# Minibinder variants against 3-hydroxybutyryl-CoA dehydrogenase

The target is 3-hydroxybutyryl-CoA dehydrogenase from Bacteroidota.

Target sequence: MDSEHAFAKADPVKSPELIKEIQDRVLIMLINEAADALFLNIATAQGIDSAMTKGVNYPKGLLAWANEKGIEWCVNGLDAMCDLYREDRYRCSPILRKMNAAGTKFSL

Starting binder sequence: SPMARAEIIVDILYEVKGAIKQHLAQLKRVLKKARKKGGKAAKLAKVMEVMIRAFKEIIEDLDAFIPETIKEAEEASN

The two are predicted to dock like this:
Amino acid sequence: MDSEHAFAKADPVKSPELIKEIQDRVLIMLINEAADALFLNIATAQGIDSAMTKGVNYPKGLLAWANEKGIEWCVNGLDAMCDLYREDRYRCSPILRKMNAAGTKFSL
Amino acid sequence: SPMARAEIIVDILYEVKGAIKQHLAQLKRVLKKARKKGGKAAKLAKVMEVMIRAFKEIIEDLDAFIPETIKEAEEASN
Repeated sequence: MDSEHAFAKADPVKSPELIKEIQDRVLIMLINEAADALFLNIATAQGIDSAMTKGVNYPKGLLAWANEKGIEWCVNGLDAMCDLYREDRYRCSPILRKMNAAGTKFSL
Repeated sequence: SPMARAEIIVDILYEVKGAIKQHLAQLKRVLKKARKKGGKAAKLAKVMEVMIRAFKEIIEDLDAFIPETIKEAEEASN
């Protein structure tokens, strides 16, 4: 057992807000890419989420996660990162932007 | 302090990177099987290709963010 690495992992508990911020950034990027796959008609929303839960053993699909966190939250997070880093990968997916404007969620 | 905060952030970034790399390897295995199967697995393969690209971009971000975090903390300590 690697006690040094295990003990270092215990330290993140002291800053749960930092852990959450980093995890949320990763989640929003994944959600954006899943939304792009739907927008480009690569697969259905159910197919995209099923690929993650059944293929990668995620407990929850990315689009279901977006509905839970809120579409506005996703859009605001992506826009903030895009403004800060000005990289195309942070550009909010058109489907997320349309859904935010309409007040709708993914149909799963 | 700036350095103590940076150490916590870097620890979290390495932990997240490790998890992302593990998921990336799993995505690649799923893609390989889907490509060999063909036919009805074509949609699965396309979804995996999109997600693999996303995971690689996240790893690149984490690799860049770690040294930036250290540098910013060092500058704030001077």

Every structure and binding outcome described here is computed rather than measured.

(1) In this binder, D11→T does not appreciably alter predicted binding relative to the parent, meaning the best design so far and here the starting sequence. Neither aspartate nor threonine at this helix 1 position holds a steady contact with the target, which may explain why removing the charge matters little. Binder F65 settles against target R25 and Y85 without evident benefit, and the swap is not kept.

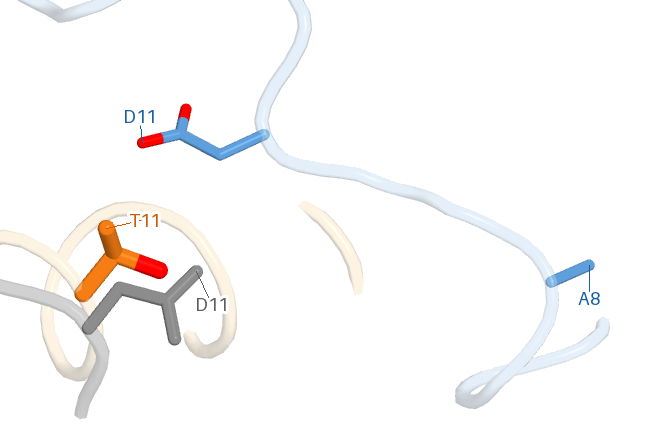
Binder swap D11→T, with the old side chain in gray, the new one in orange, and target A8 and D11 in blue. Throughout, dashed lines are the polar contacts of just the one model drawn; some don't hold up in repeat predictions, and the text doesn't count them.

(2) Predicted affinity for the D11→V variant stays about the same. Valine also finds no lasting partner, although binder F65 again meets target Y85. Acidic, polar and nonpolar side chains thus appear interchangeable at position 11 in this parent, which is retained.

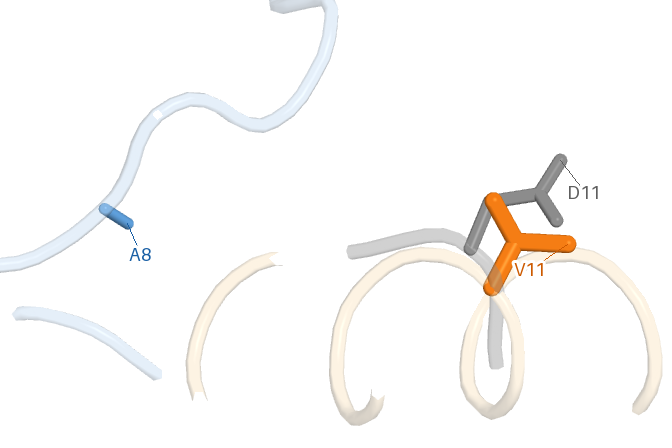
Binder swap D11→V, shown with target A8.

(3) For I12→M + E57→G, the computed binding verdict is neutral. On helix 1, binder I12 lies against target L18, I19 and I22, whereas methionine keeps only L18 and I19. On helix 2, glycine removes an acid from the vicinity of target E33 and merely grazes target M29 and R89. Binder E60 gains a salt bridge to target R89, while binder H23 loses its hydrogen bond to target Y58. Better electrostatics may offset the lost contacts, but the swaps are not tested separately. Neither is carried forward.

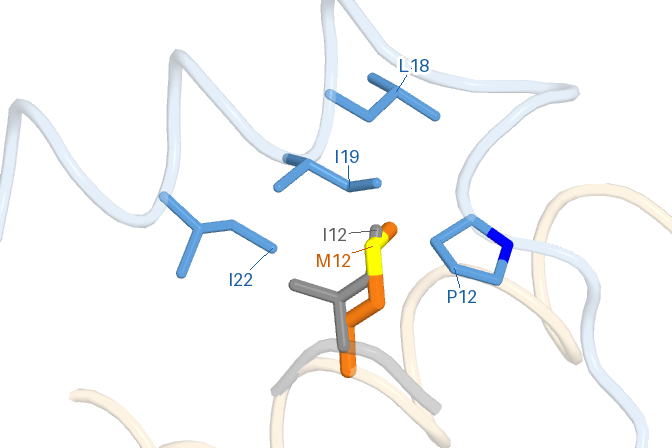
Binder swap I12→M, shown with target P12, L18, I19 and I22.

(4) The A54→L + F55→Y variant is predicted to be a worse binder than the parent. Both swaps lie in helix 2. Leucine keeps the alanine's contact with target E33 and extends to target A34, while tyrosine only brushes target L30, against which the phenylalanine rests. Binder L44, V47 and M51 lose contact with target A51, I48 and L62, respectively, although other contacts form. Added bulk at 54 or a hydroxyl in nonpolar surroundings at 55 could disturb the seating of the helix. The parent stands.

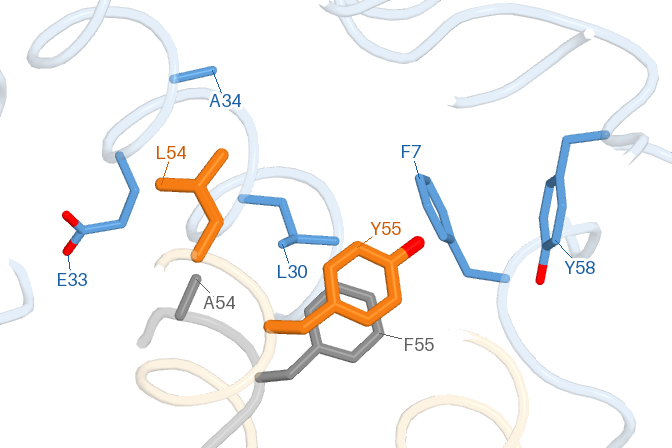
Binder swaps A54→L + F55→Y, shown with target F7, L30, E33, A34 and Y58.

(5) Modelling of V16→P + F65→M indicates impaired binding to the target. Binder V16, in helix 1, lightly touches target I22 and V26, and proline loses even that. In helix 2, methionine at 65 rests on target R25, where phenylalanine only skims R25 and Y85. The binder shifts, and despite new contacts from its M51 and T69, its I12 leaves target L18, I19 and I22. Proline lacks the backbone NH needed for helical hydrogen bonding and is a plausible cause, though its effect is not isolated. Both swaps are dropped.

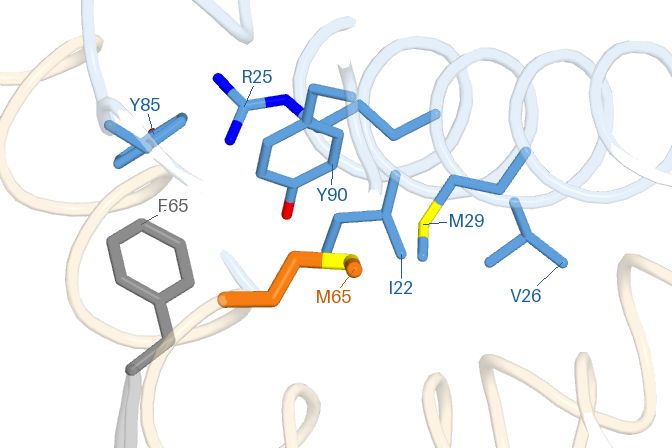
Binder swap F65→M, shown with target I22, R25, V26, M29, Y85 and Y90.

(6) Computed binding for M48→F + F55→I is essentially unaltered. Phenylalanine at 48 preserves the methionine's contact with target A51 and adds target V56, while isoleucine at 55 still meets target L30. These helix 2 positions seem to accept other hydrophobic residues that maintain the packing, at least in this combination. The parent is unchanged.

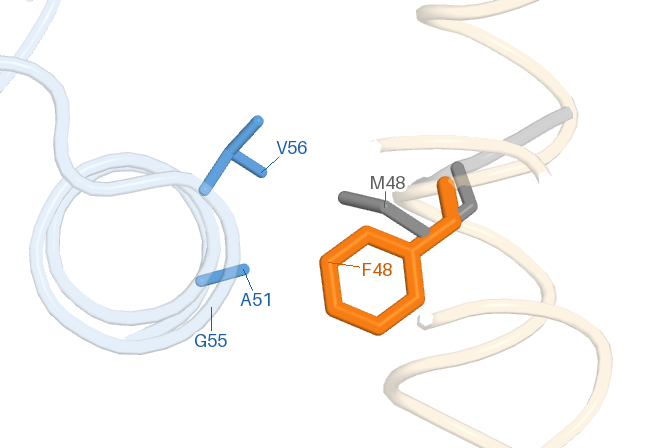
Binder swap M48→F, shown with target A51, G55 and V56.

(7) In this binder, H23→D boosts predicted binding. Histidine and aspartate at this helix 1 position both lie against target Y58 and hydrogen-bond to it, so the local contacts do not explain the gain. Elsewhere, binder Q26 gains a hydrogen bond to the backbone of target G55, and binder V50 and D61 reach target I42 and M29, respectively. The salt bridge from binder R53 to target E33 is lost. A smaller side chain may let the helices settle more favorably. This variant becomes the parent.

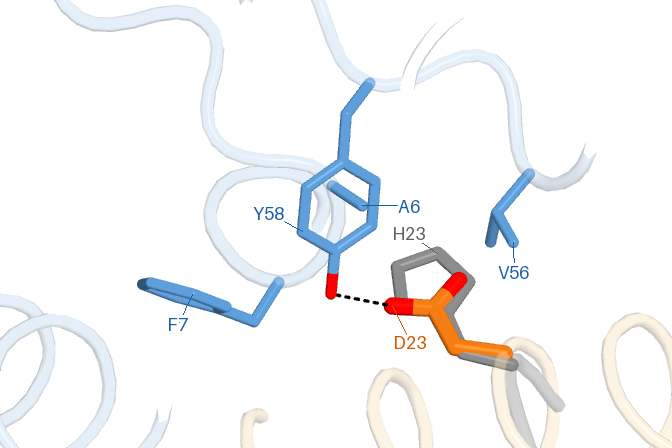
Binder swap H23→D, shown with target A6, F7, V56 and Y58.

(8) Predicted affinity for the F55→W variant goes down sharply. Tryptophan retains the phenylalanine's contacts with target L30 and M52 and adds target Y58 and L62. However, binder Q26 and V30 lose their hold on target G55, and binder V47 parts from target I48. The larger ring probably wedges the neighboring surfaces apart, so that one residue gains contacts at the expense of the wider interface. F55 is retained.

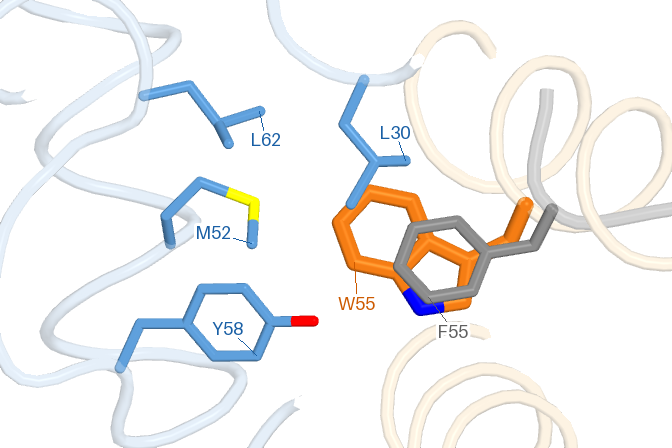
Binder swap F55→W, shown with target L30, M52, Y58 and L62.

(9) For K43→E, the predicted effect on binding is favorable. The lysine, in helix 2, has no stable target partner. Glutamate lies against A43 in a target loop and hydrogen-bonds to the backbone of the adjacent T44. A carboxylate can accept a hydrogen bond from a backbone NH, which a lysine side chain cannot, and this likely anchors the early part of the helix. Further along, binder V50 and R53 engage target E33, and binder M51 meets target L30. The swap is carried forward.

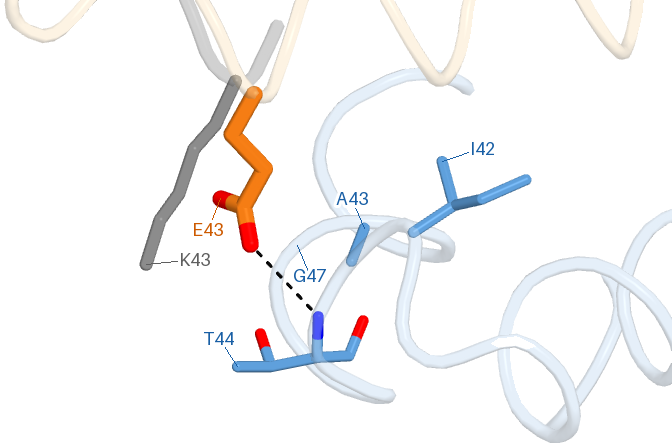
Binder swap K43→E, shown with target I42, A43, T44 and G47.

(10) The M48→I variant is expected to bind the target less well than the parent. Methionine sits against target A51, which isoleucine scarcely reaches. Nearby on helix 2, binder K46, V50 and M51 lose contact with target I42, E33 and L30, respectively, and gains farther away do not compensate. Since phenylalanine is tolerated here in variant 6, the shorter reach or β-branching of isoleucine is the likely problem. M48 stays.

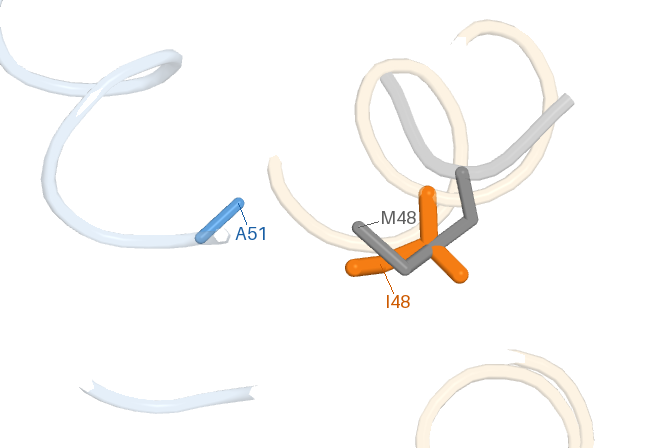
Binder swap M48→I, shown with target A51.

(11) Modelling of A54→Y gives severely impaired binding. Tyrosine touches target E33 as alanine does, but the binder moves on the target. Binder E43 loses target A43 and T44, and binder Q26 loses its hydrogen bond to target G55, while binder F65 and E68 find new partners in target Y90 and R89. Together with variant 4, this suggests that helix 2 passes too close to the target at position 54 to accommodate a large side chain. The swap is discarded.

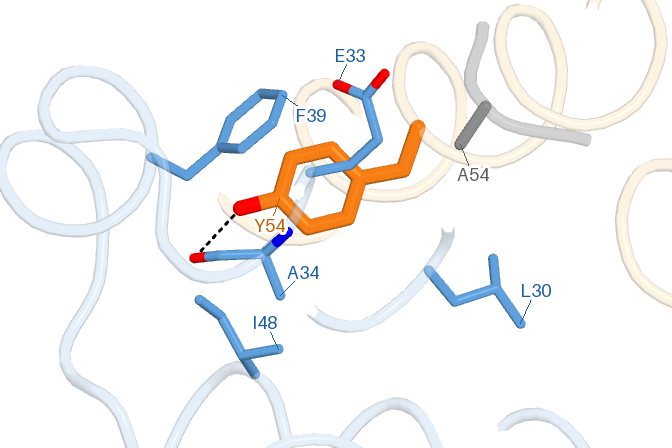
Binder swap A54→Y, shown with target L30, E33, A34, F39 and I48.

(12) Computed binding for D23→N is about that of the parent. Asparagine preserves both the packing and the hydrogen bond with target Y58, although binder V50 slips away from target E33. The advantage of aspartate over histidine therefore seems to come from compact, polar shape more than from negative charge. The parent keeps D23.

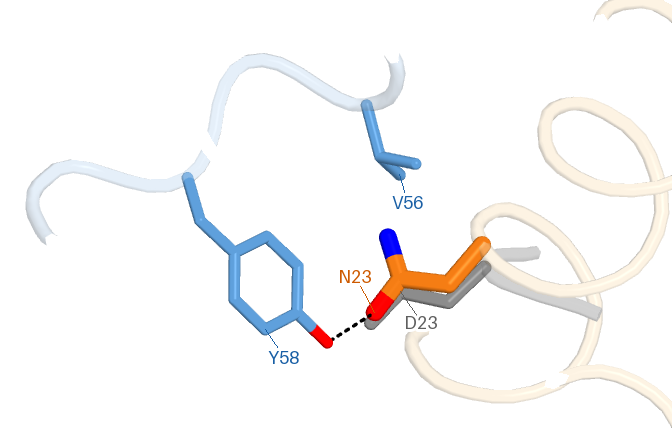
Binder swap D23→N, shown with target V56 and Y58.

(13) In this binder, L13→T + K46→R strengthens predicted binding. On helix 1, threonine loosens the contact that leucine makes with target I22. On helix 2, arginine keeps the lysine's contact with target I42 and adds a hydrogen bond to its backbone. Binder E60, D61 and L62 gain interactions with target R89, Y90 and V26, respectively, while some packing against target L30 and R89 is lost. The guanidinium group suits an exposed loop carbonyl and may contribute, but neither swap is tested alone. Both enter the parent.

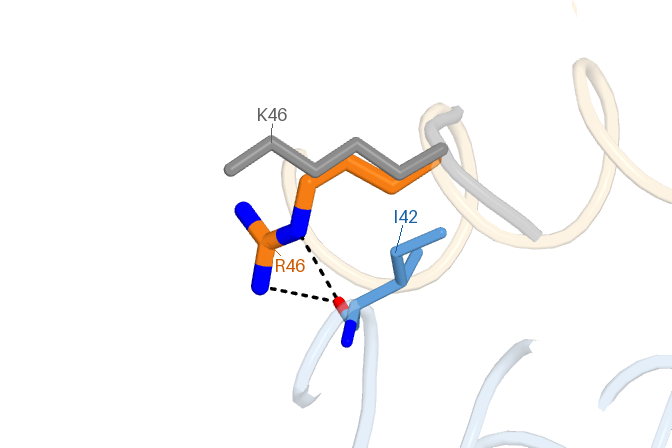
Binder swap K46→R, shown with target I42.

(14) Predicted affinity for the L27→A + I58→V variant goes up. Alanine at 27, in helix 1, gives up the leucine's contact with target V56, while valine at 58, in helix 2, still meets target V26, M29 and L30. Binder M48 now reaches target V56, and binder F55 exchanges target M52 for Y58. Trimming side chains may allow their neighbors to fit better, although the gain cannot be assigned to either swap. Both are carried forward.

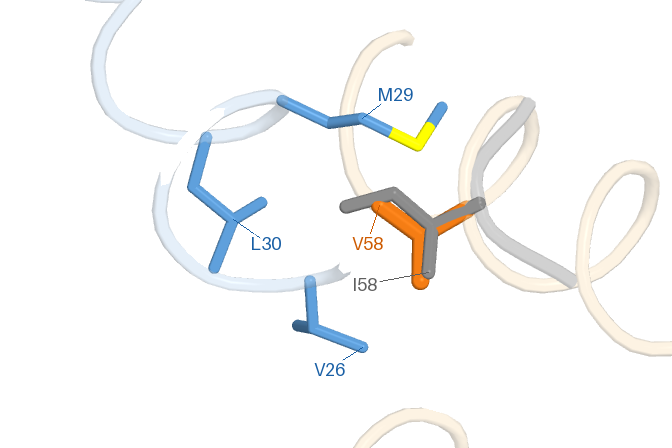
Binder swap I58→V, shown with target V26, M29 and L30.

(15) For V30→I + F65→Y, the modelled binding verdict is neutral. Position 30 in helix 1 rests on target G55 before and after, as does position 65 in helix 2 on target R25. Binder D61 and E68 add contacts with target R25 and Y85, respectively, to no clear effect. These conservative swaps appear simply to preserve the existing fit, and neither is adopted.

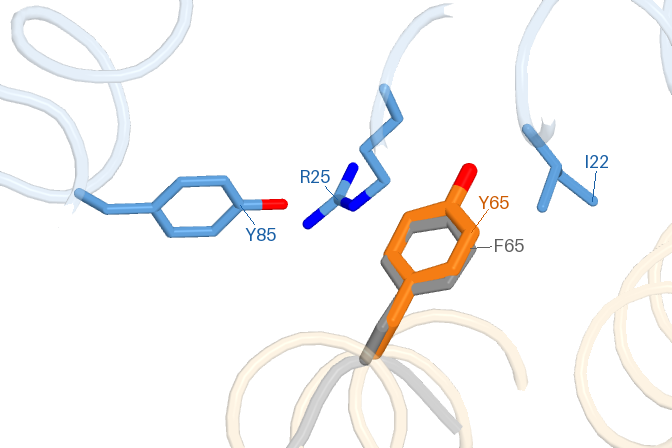
Binder swap F65→Y, shown with target I22, R25 and Y85.

(16) The I8→Q + I9→M variant is predicted to be about as good a binder as the parent. Early in helix 1, glutamine trades the isoleucine's contact with target K14 for one with L18 and a hydrogen bond to the backbone of S15. Methionine keeps target L18 and adds I22. The cost of ordering more flexible side chains may cancel the value of the new contacts. The parent is retained.

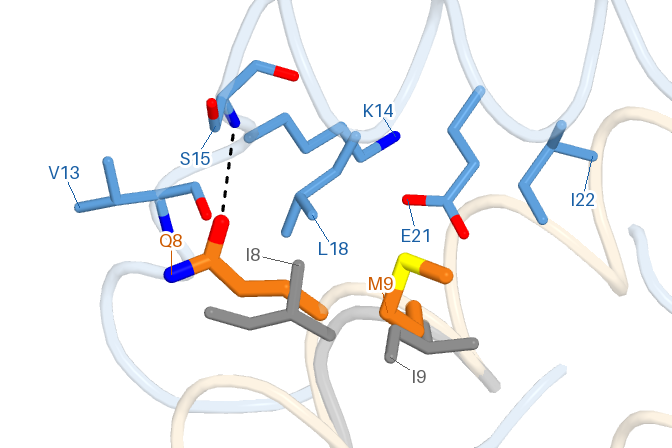
Binder swaps I8→Q + I9→M, shown with target V13, K14, S15, L18, E21 and I22.

(17) Modelling of M48→V + V58→F shows greatly impaired binding. Valine at 48 loses the methionine's contacts with target A51 and V56, echoing the poor reach of isoleucine in variant 10. Phenylalanine at 58 keeps target V26 and M29 but loses L30, perhaps because the ring is too large to sit where valine does. Binder V50 and F55 part from target A37 and Y58, respectively, and a salt bridge to target R89 passes from binder E57 to D61. Either helix 2 swap could contribute, and neither is kept.

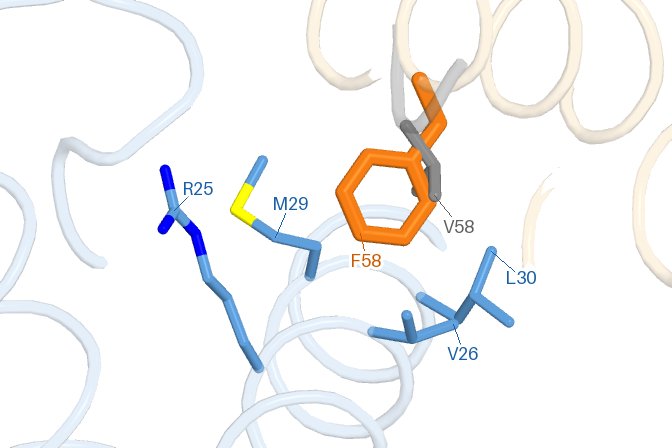
Binder swap V58→F, shown with target R25, V26, M29 and L30.

The best design overall is variant 14, which carries L13→T + H23→D + L27→A + K43→E + K46→R + I58→V. It is predicted to bind far better than the starting design, and its interface is modelled with confidence.

Final binder sequence: SPMARAEIIVDITYEVKGAIKQDLAQAKRVLKKARKKGGKAAELARVMEVMIRAFKEVIEDLDAFIPETIKEAEEASN

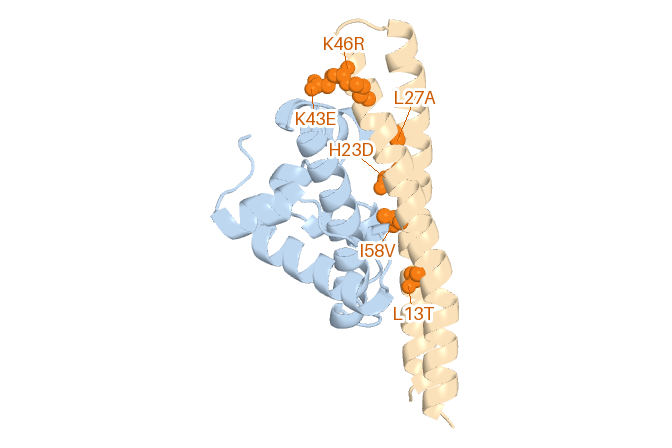
The whole final complex, with the target in pale blue, the binder in pale orange and side chains that differ from the start as orange spheres.

The predictions favor a hydrophobic center with closely matched side-chain sizes. On binder helix 2, this means a small residue at 54 opposite target E33, a compact aliphatic one at 58 against target V26, M29 and L30, and a hydrophobic one no larger than phenylalanine at 55. Position 48 needs the reach of methionine or possibly phenylalanine to cover target A51 and V56, with binder V47 and M51 extending the nonpolar surface. On helix 1, binder I9, I12 and V16 cover the patch formed by target L18, I19 and I22.

Around this center, the predictions favor polar anchors: aspartate or asparagine at binder position 23 for target Y58, and glutamate at 43 for the backbone of target T44. Arginine at 46 bonds to the same target loop, although its benefit is seen only alongside L13→T. Binder Q26 hydrogen-bonds to the backbone of target G55, and binder E57, E60 and D61 complement the basic patch of target R25 and R89. Binder position 11 appears permissive. The predictions disfavor tyrosine at 54, tryptophan at 55 and β-branched residues at 48. On the evidence of paired swaps only, they also argue against proline at 16, leucine at 54, tyrosine at 55 and phenylalanine at 58.